Target: DUF1491 domain-containing protein, from bacteria: MIIELKSEILINAGIRAAERNFTNAYVTKRGDSEAGAIFVKVDTLDGYAKLFTRNLKYDLINENDVVEFVNLYPDKKLQNIDIDKRITKEIQIDSDCWIVEIEDKEGRNPFQNLNC

Starting antibody Fv, with heavy (HC) and light (LC) chains each numbered sequentially: VH: EVKLVESGGGLVQPGGSLSLSCAASGFIFRAFAMTWVRQPPGKALEWLALIKSKKEGETTEYSASVKGRFTISRDNSQSILYLQMNALRAEDSATYYCTRPYNKSYALAYWGQGTTLTVSS VL: DIQMTQSPASLSVSVGETVTITCRATKNIGESVAWYQQKQGRSPQLLVYAADLPFDGVPSRFSGSGSGTQFSLRINSLQSEDFGNYYCQHVSPSSSTFGGGTKLEIK

Computed backbone of the complex, before any changes:
Amino acid sequence: MIIELKSEILINAGIRAAERNFTNAYVTKRGDSEAGAIFVKVDTLDGYAKLFTRNLKYDLINENDVVEFVNLYPDKKLQNIDIDKRITKEIQIDSDCWIVEIEDKEGRNPFQNLNC
Amino acid sequence: EVKLVESGGGLVQPGGSLSLSCAASGFIFRAFAMTWVRQPPGKALEWLALIKSKKEGETTEYSASVKGRFTISRDNSQSILYLQMNALRAEDSATYYCTRPYNKSYALAYWGQGTTLTVSS
Amino acid sequence: DIQMTQSPASLSVSVGETVTITCRATKNIGESVAWYQQKQGRSPQLLVYAADLPFDGVPSRFSGSGSGTQFSLRINSLQSEDFGNYYCQHVSPSSSTFGGGTKLEIK
Repeated sequence: MIIELKSEILINAGIRAAERNFTNAYVTKRGDSEAGAIFVKVDTLDGYAKLFTRNLKYDLINENDVVEFVNLYPDKKLQNIDIDKRITKEIQIDSDCWIVEIEDKEGRNPFQNLNC
Repeated sequence: EVKLVESGGGLVQPGGSLSLSCAASGFIFRAFAMTWVRQPPGKALEWLALIKSKKEGETTEYSASVKGRFTISRDNSQSILYLQMNALRAEDSATYYCTRPYNKSYALAYWGQGTTLTVSS
Repeated sequence: DIQMTQSPASLSVSVGETVTITCRATKNIGESVAWYQQKQGRSPQLLVYAADLPFDGVPSRFSGSGSGTQFSLRINSLQSEDFGNYYCQHVSPSSSTFGGGTKLEIK
């Protein structure tokens, strides 16, 4: 049985995961509580950033109780300004999206594998 | 995972009717618009119809090629999308896909495997 | 009422080459274009939305560009798994139109 996972529940779980790992994480834009797309920017504090979103191709909740976030640019190193341009465009397309910003020099994403 | 499974395809005579179903799972069905797209054998994709989310009033849109003959509808309690097809013609022969947009771009991120309709005399 | 004219209709190229597929809209549609790959016998897969935004899991060798009436999909360093059909689409909250498709064959 596939469990419906509301976006706000995932956001709250991710913020708690960041707190447990002593990682600064902020919701910089709230979205739709049920179905808003979630984007997570990880600023590596060297002028570059990574951008993650929920992996909806493989929802592993029924197999491993894990919700996965994946890097949208896995084979590129992008400057903060390029990531911010993408985020601005995503908001313009869909005001229901959520934006989370994380600061981590090693580029780690506490949202990457969430236990629900 | 998002899954869309179409059913109800088959062989129909010209002028006949057929109803397609699409069973949806892995997402909050009522929160998304849903779309039907078809592809005649060896030909390009053709957008057919859209139904908006519950929050947006479940309003519908149709291509000119099917308006008046086809009806898109949804059952949010069962997570099923429907396409009622009437006055079928030979040119309606195609594989029919149930699709879901990614977000409010309306780009079609999720597709079923399709169900095939053949209209022949 | 908006039509999408896609070109070329077919291409035959070698692995490692770079290809560009184009799509022309009959009216200014801003960046409201999506691109799809369809391998033989399979359902389409979204590659790009909003003209230049890669969808989840799409390799970086795929990139979209354009605005207004002219749009392109570029595939750098073509791989053997990239052969198949490609479609552009004008996307909208109302009606929508696909291009005629491009068949990409690997030599």

All structures and binding effects described here are computed predictions, and none is an experimental measurement.

## Round 1

HC F27Y with LC P54R ranks about level with the starting design, which remains the template (the best design so far). HC residue 27 only grazes target E4 in either form. In CDR-L2, arginine gives up the proline's packing on target Y73 but keeps the backbone hydrogen bond to target R86, suggesting that this packing is dispensable.

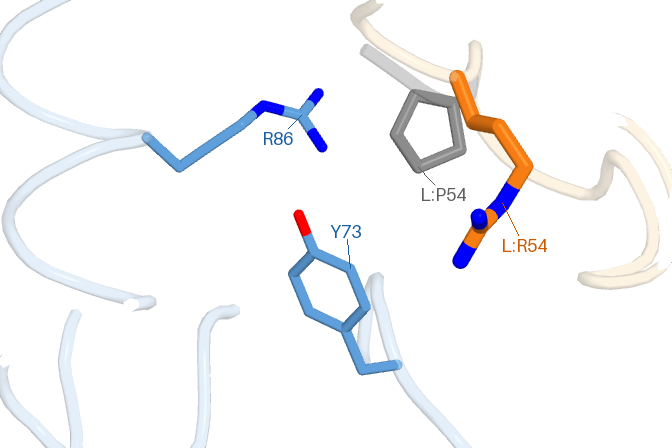
LC P54R near target Y73 and R86, with the old side chain gray, the new one orange and target residues blue. Only one of the repeated predictions is pictured each time, with dashes for its possible hydrogen bonds; the text counts only contacts that most of the models share.

## Round 2

HC K52R/P101A/N103G with LC V91N underperforms in silico and is dropped. Only HC N103, in CDR-H3, had a steady contact, packing on target D94, and glycine nearly abolishes it. Replacing proline and introducing glycine may also loosen the loop.

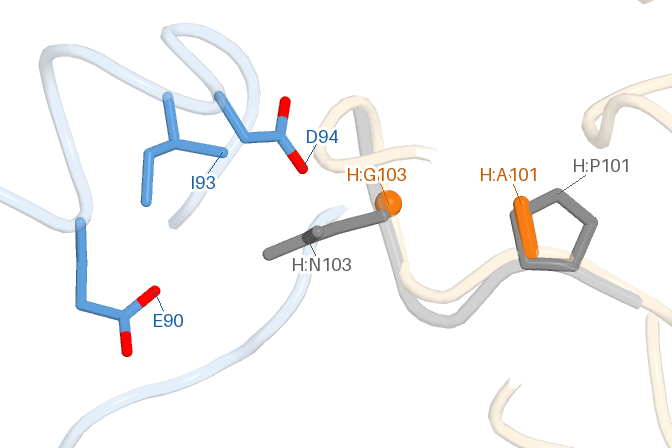
HC N103G and P101A near target E90, I93 and D94.

## Round 3

HC K104H with LC D52W is predicted to diminish binding sharply, and no reliable complex is obtained. In the template, HC K104 forms a salt bridge with target D96, and LC D52 forms one with target K89. Mostly neutral histidine and uncharged tryptophan are probably poor replacements for these charges.

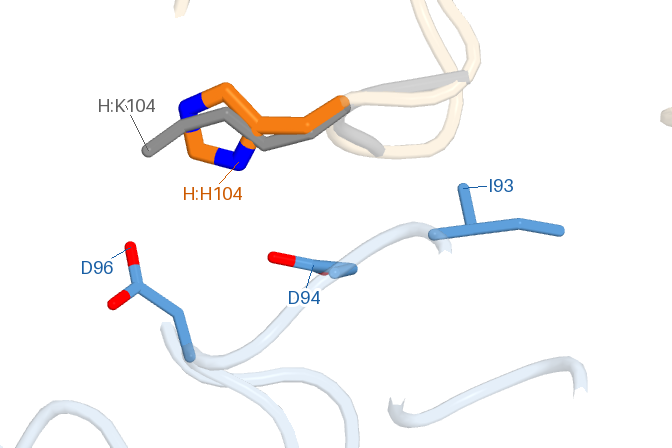
HC K104H near target I93, D94 and D96.

## Round 4

HC F32M/Y102N/S105G with LC A50P ranks far lower, leaving the binding mode uncertain. In the template, HC F32 rests on target A35, while LC A50 packs on target I93 and hydrogen-bonds to target K89 through its backbone. Proline could distort that backbone, although the HC substitutions may contribute as well.

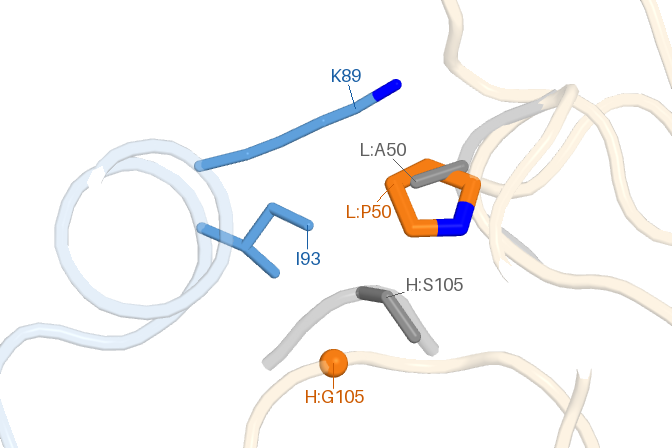
LC A50P and HC S105G, laid onto the template's pose, near target K89 and I93.

## Round 5

HC Y102H with LC D52V underperforms by a wide margin in silico. Histidine loses the tyrosine's faint contacts with target A37, F39 and T53. Valine cannot form the salt bridge to target K89, and the backbone bond from LC A50 to that lysine also disappears. Together with round 3, this suggests that LC position 52 needs an acid.

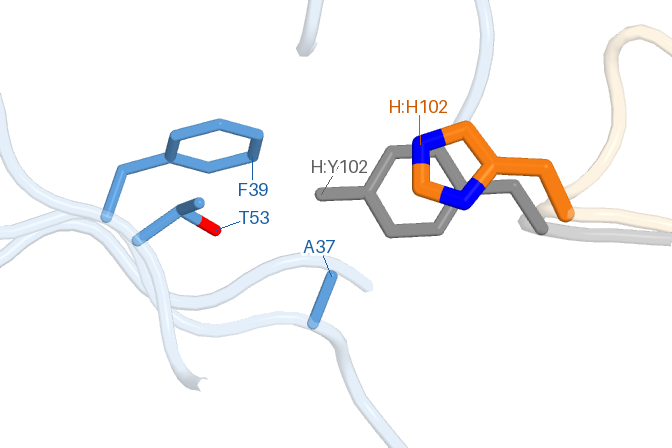
HC Y102H near target A37, F39 and T53.

## Round 6

HC G26D with LC E31K/Y49Q/F55K is predicted to diminish binding greatly and yields no dependable pose. In the template, LC E31 pairs with target K89, so a lysine here would be expected to repel it. Glutamine also removes the ring of framework residue LC Y49, which packs on target E90 and hydrogen-bonds to target R86 and E90.

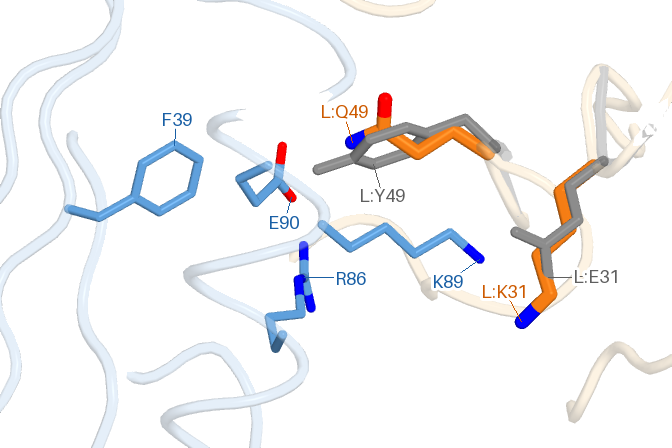
LC Y49Q and E31K, laid onto the template's pose, near target F39, R86, K89 and E90.

## Round 7

HC F27W with LC D56N is predicted to boost binding and becomes the template. Tryptophan, like phenylalanine, only brushes target E4. LC D56 had only marginal contacts, whereas asparagine, whose amide can act as a donor, hydrogen-bonds to the backbone of target R54.

Elsewhere, HC V2 and W111 gain backbone bonds to target K57 and Y58, respectively, and HC E1 packs on target L60, while LC A50 stops packing on target I93. The new bonds may explain the gain, but neither substitution is tested alone.

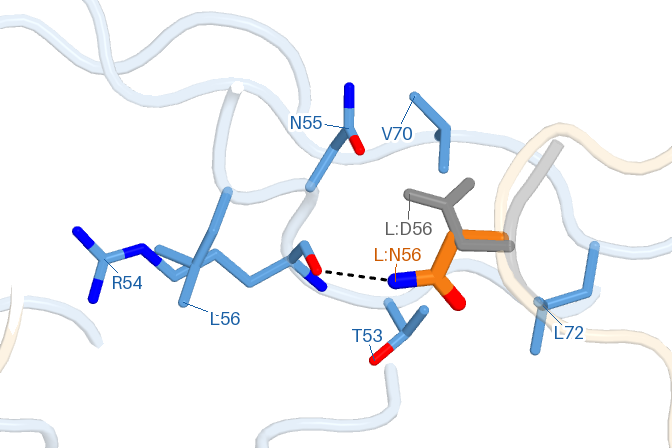
LC D56N near target R54, L56, V70 and L72.

## Round 8

HC R30N/N103L/S105E with LC P54D ranks far below the new template. The larger CDR-H3 side chains both pack on target I93, but HC N30 cannot keep the arginine's salt bridge to target E34. LC D54 loses the packing on target Y73, and the backbone bonds just gained by HC V2 and W111 vanish. The added packing apparently cannot offset these losses.

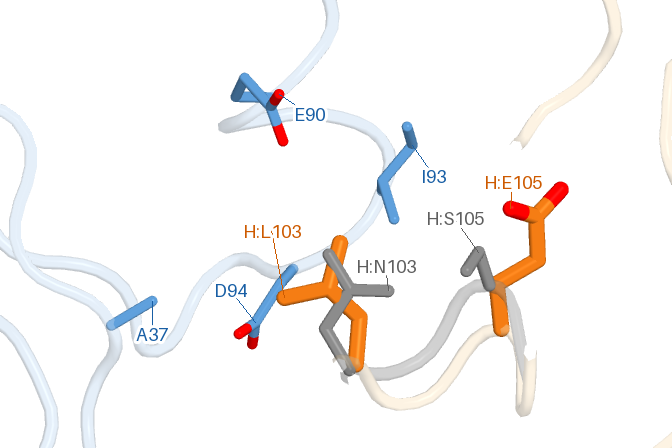
HC N103L and S105E near target E90, I93 and D94.

## Round 9

HC I28L/S105G with LC L53W/P54V underperforms severely in silico, with no trustworthy pose. In the template, HC I28 lies against target K6 and E34, and LC L53 against target R86 and K89. Tryptophan may be too bulky for the latter site, though the cause cannot be isolated.

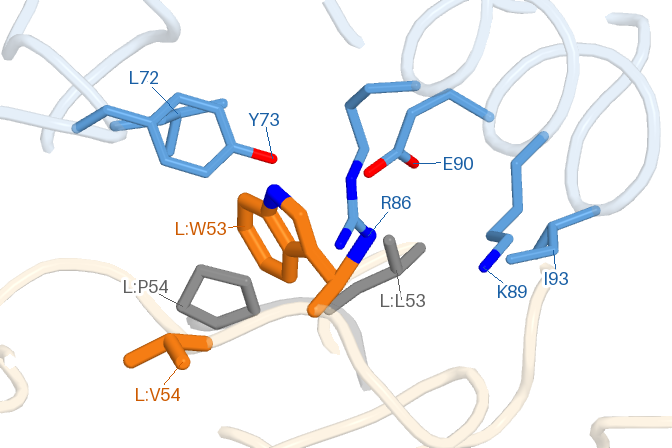
LC L53W and P54V near target Y73, R86, K89 and I93.

## Round 10

HC Y110L with LC D52E/L53M/N56A ranks higher and is carried forward as the template. LC E52 preserves the salt bridge to target K89. LC M53 keeps the leucine's contacts with target R86 and K89 and extends to E90 and I93, plausibly because its flexible chain can follow the helix surface. LC A56 gives up the bond to target R54, which therefore seems inessential.

HC L110 packs on target L56 and L60, where tyrosine met L56 and Y58, a reasonable match of aliphatic side chains. HC V2 shifts along the target from L56 and K57 to pack on D59 and L60, pairing backbones with D59. The credit cannot be divided among the substitutions.

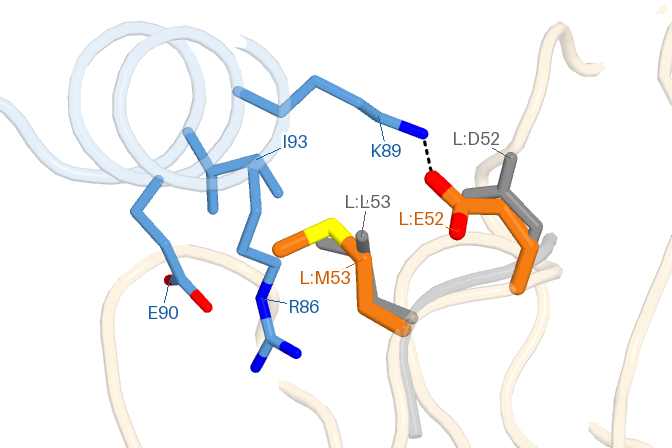
LC L53M and D52E near target R86, K89, E90 and I93.

## Round 11

HC I28V/K104D with LC M53E/F55R is predicted to diminish binding substantially, and the Fv adopts a different pose. HC D104 and LC E53 have no steady contacts, probably because their acids suit neither target D94 and D96 nor the surface around target E90 and I93. In the new pose, HC V28 meets target A35, and LC R55 leaves target L56 to bond with the backbone of target Q92 and I93.

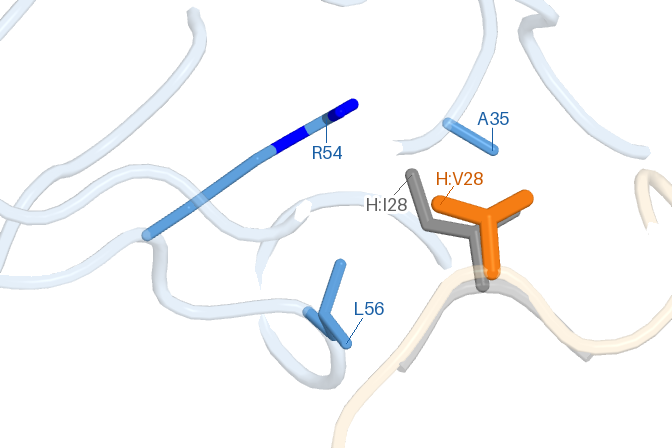
HC I28V, with the template laid onto the new pose, near target A35, R54 and L56.

## Round 12

HC R30P/F32I/Y102F with LC F55L ranks lower than the template. HC I32 still packs on target A35, but proline removes the salt bridge to target E34, and both HC F102 and LC L55 lose the packing on target L56. HC V2 also leaves target D59 and L60. A new salt bridge between HC R100 and target E4 seems insufficient to compensate.

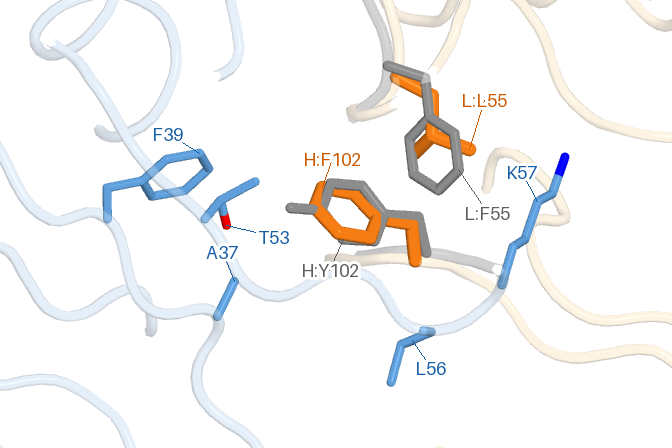
HC Y102F and LC F55L near target F39, T53 and L56.

## Round 13

HC I28Q with LC A56L underperforms in silico. Glutamine gains a backbone bond to target E4 but stops packing on target K6 and E34. Leucine packs on target N55, V70 and L72, more closely than alanine did. However, HC V2 loses its bond to target D59, and both HC V2 and L110 lose target L60, so filling this space may displace the HC.

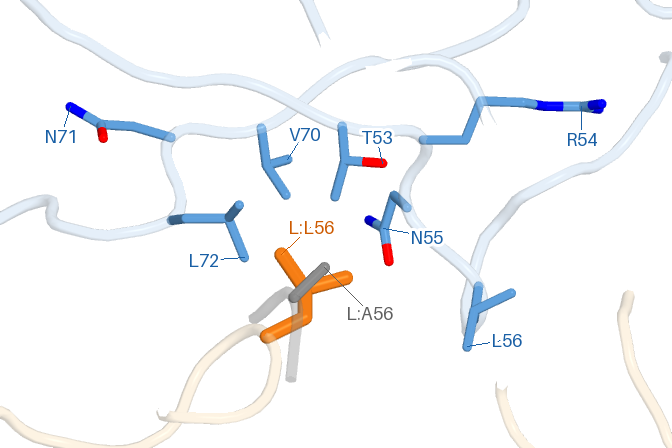
LC A56L near target N55, V70 and L72.

## Round 14

HC Y102K/K104R with LC V33L/P54E ranks much lower. HC R104 retains the salt bridge to target D96, and LC E54 adds one to target R86 while losing target Y73. HC K102 no longer packs on target L56, HC N103 loses its packing on target D94, and HC V2 loses its bond to target D59. A charge in place of the aromatic ring at HC 102 is one plausible cause.

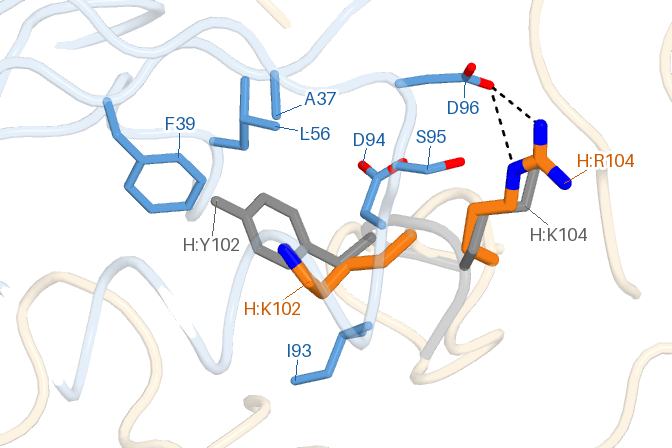
HC K104R and Y102K near target L56, D94 and D96.

## Round 15

HC F29Y with LC A56G is predicted to leave binding essentially unchanged, so the template stays. HC residue 29 has no steady target contact in either form. Glycine, like alanine, merely skims target T53, V70 and L72, suggesting that close packing is unnecessary here.

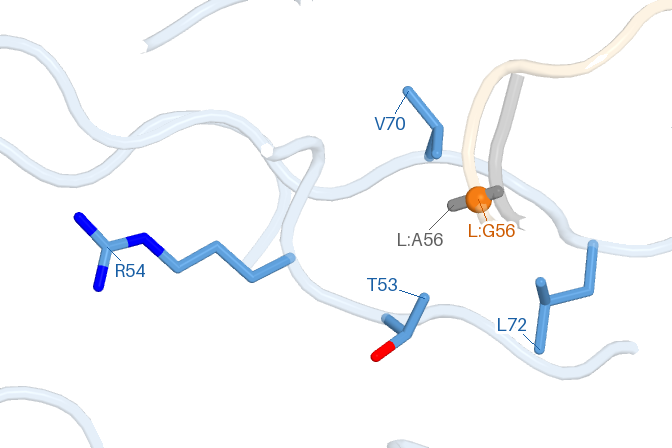
LC A56G near target T53, R54, V70 and L72.

## Round 16

LC F55M/A56I is predicted to diminish binding. Methionine loses the phenylalanine's contact with target L56, while isoleucine packs on target T53, V70 and L72. As in round 13, a larger hydrophobic residue at LC 56 coincides with HC V2 losing its bond to target D59 and its packing on L60.

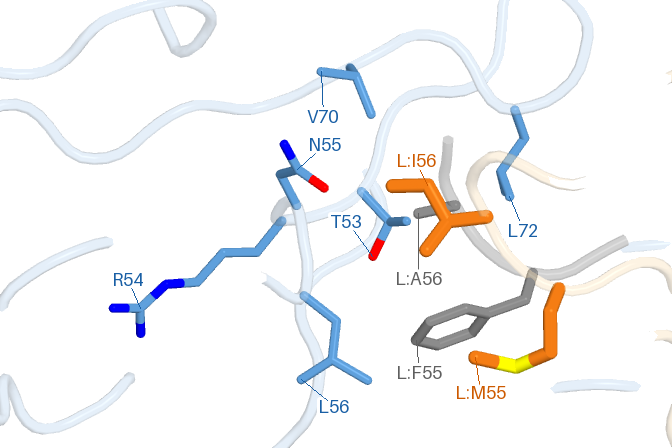
LC A56I and F55M near target T53, L56, V70 and L72.

## Round 17

HC S105M with LC M53W underperforms heavily in silico. HC M105 packs on target I93, which serine only grazed, but LC W53 loses target E90 and I93 and keeps only R86 and K89. The HC V2 bond to target D59 disappears, as does HC V2 and L110 packing on target L60. Crowding along the helix may shift the Fv.

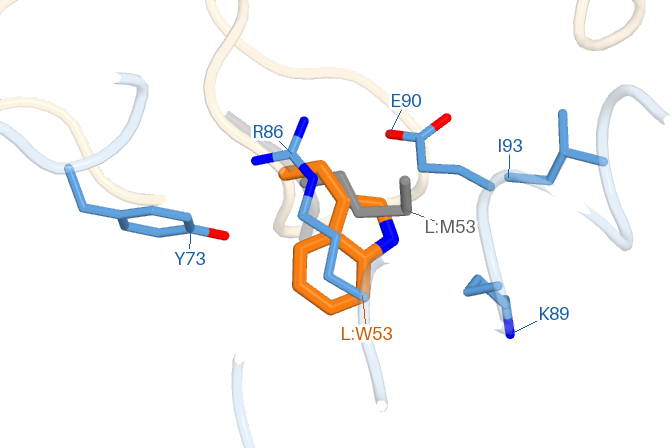
LC M53W near target R86, K89, E90 and I93.

## Final design

The best design comes from round 10 and carries HC F27W/Y110L and LC D52E/L53M/D56A. It ranks far higher than the start, with a confidently predicted interface.

Final sequence: VH: EVKLVESGGGLVQPGGSLSLSCAASGWIFRAFAMTWVRQPPGKALEWLALIKSKKEGETTEYSASVKGRFTISRDNSQSILYLQMNALRAEDSATYYCTRPYNKSYALALWGQGTTLTVSS VL: DIQMTQSPASLSVSVGETVTITCRATKNIGESVAWYQQKQGRSPQLLVYAAEMPFAGVPSRFSGSGSGTQFSLRINSLQSEDFGNYYCQHVSPSSSTFGGGTKLEIK

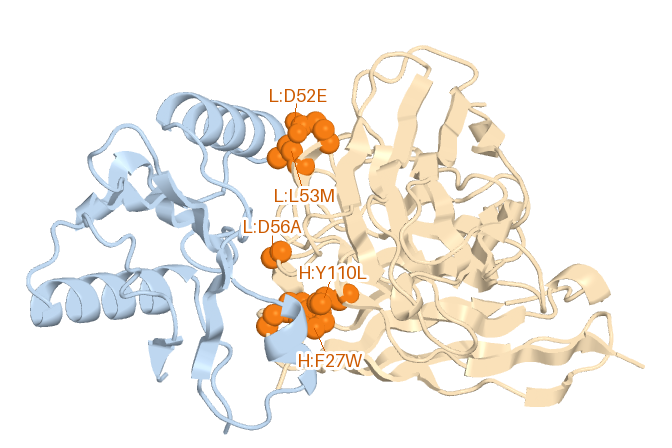
The final complex, with the target pale blue, the binder pale orange and side chains that differ from the start as orange spheres.

## What the target wants

The predictions favor complementary charges: acids at LC 31 and 52 for target K89, and bases at HC 30, 55 and 104 for target E34, D32 and D96, respectively. Along the target helix from R86 to I93, they favor hydrogen bonding by LC Y49 and a flexible, nonpolar side chain such as methionine at LC 53.

Around target L56 and L60, they favor the rings of HC Y102 and LC F55, leucine at HC 110, and HC V2 positioned to pair backbones with target D59. HC I28 and F32 supply further packing around target E34 and A35, and LC 56 appears best kept small.

The predictions disfavor removing or reversing the paired charges, tryptophan or glutamate at LC 53, bulky hydrophobic residues at LC 56, and replacing HC Y102 or S105. Since every round combines substitutions, these preferences are inferences. Extra local packing repeatedly fails to raise the ranking when contacts elsewhere are lost.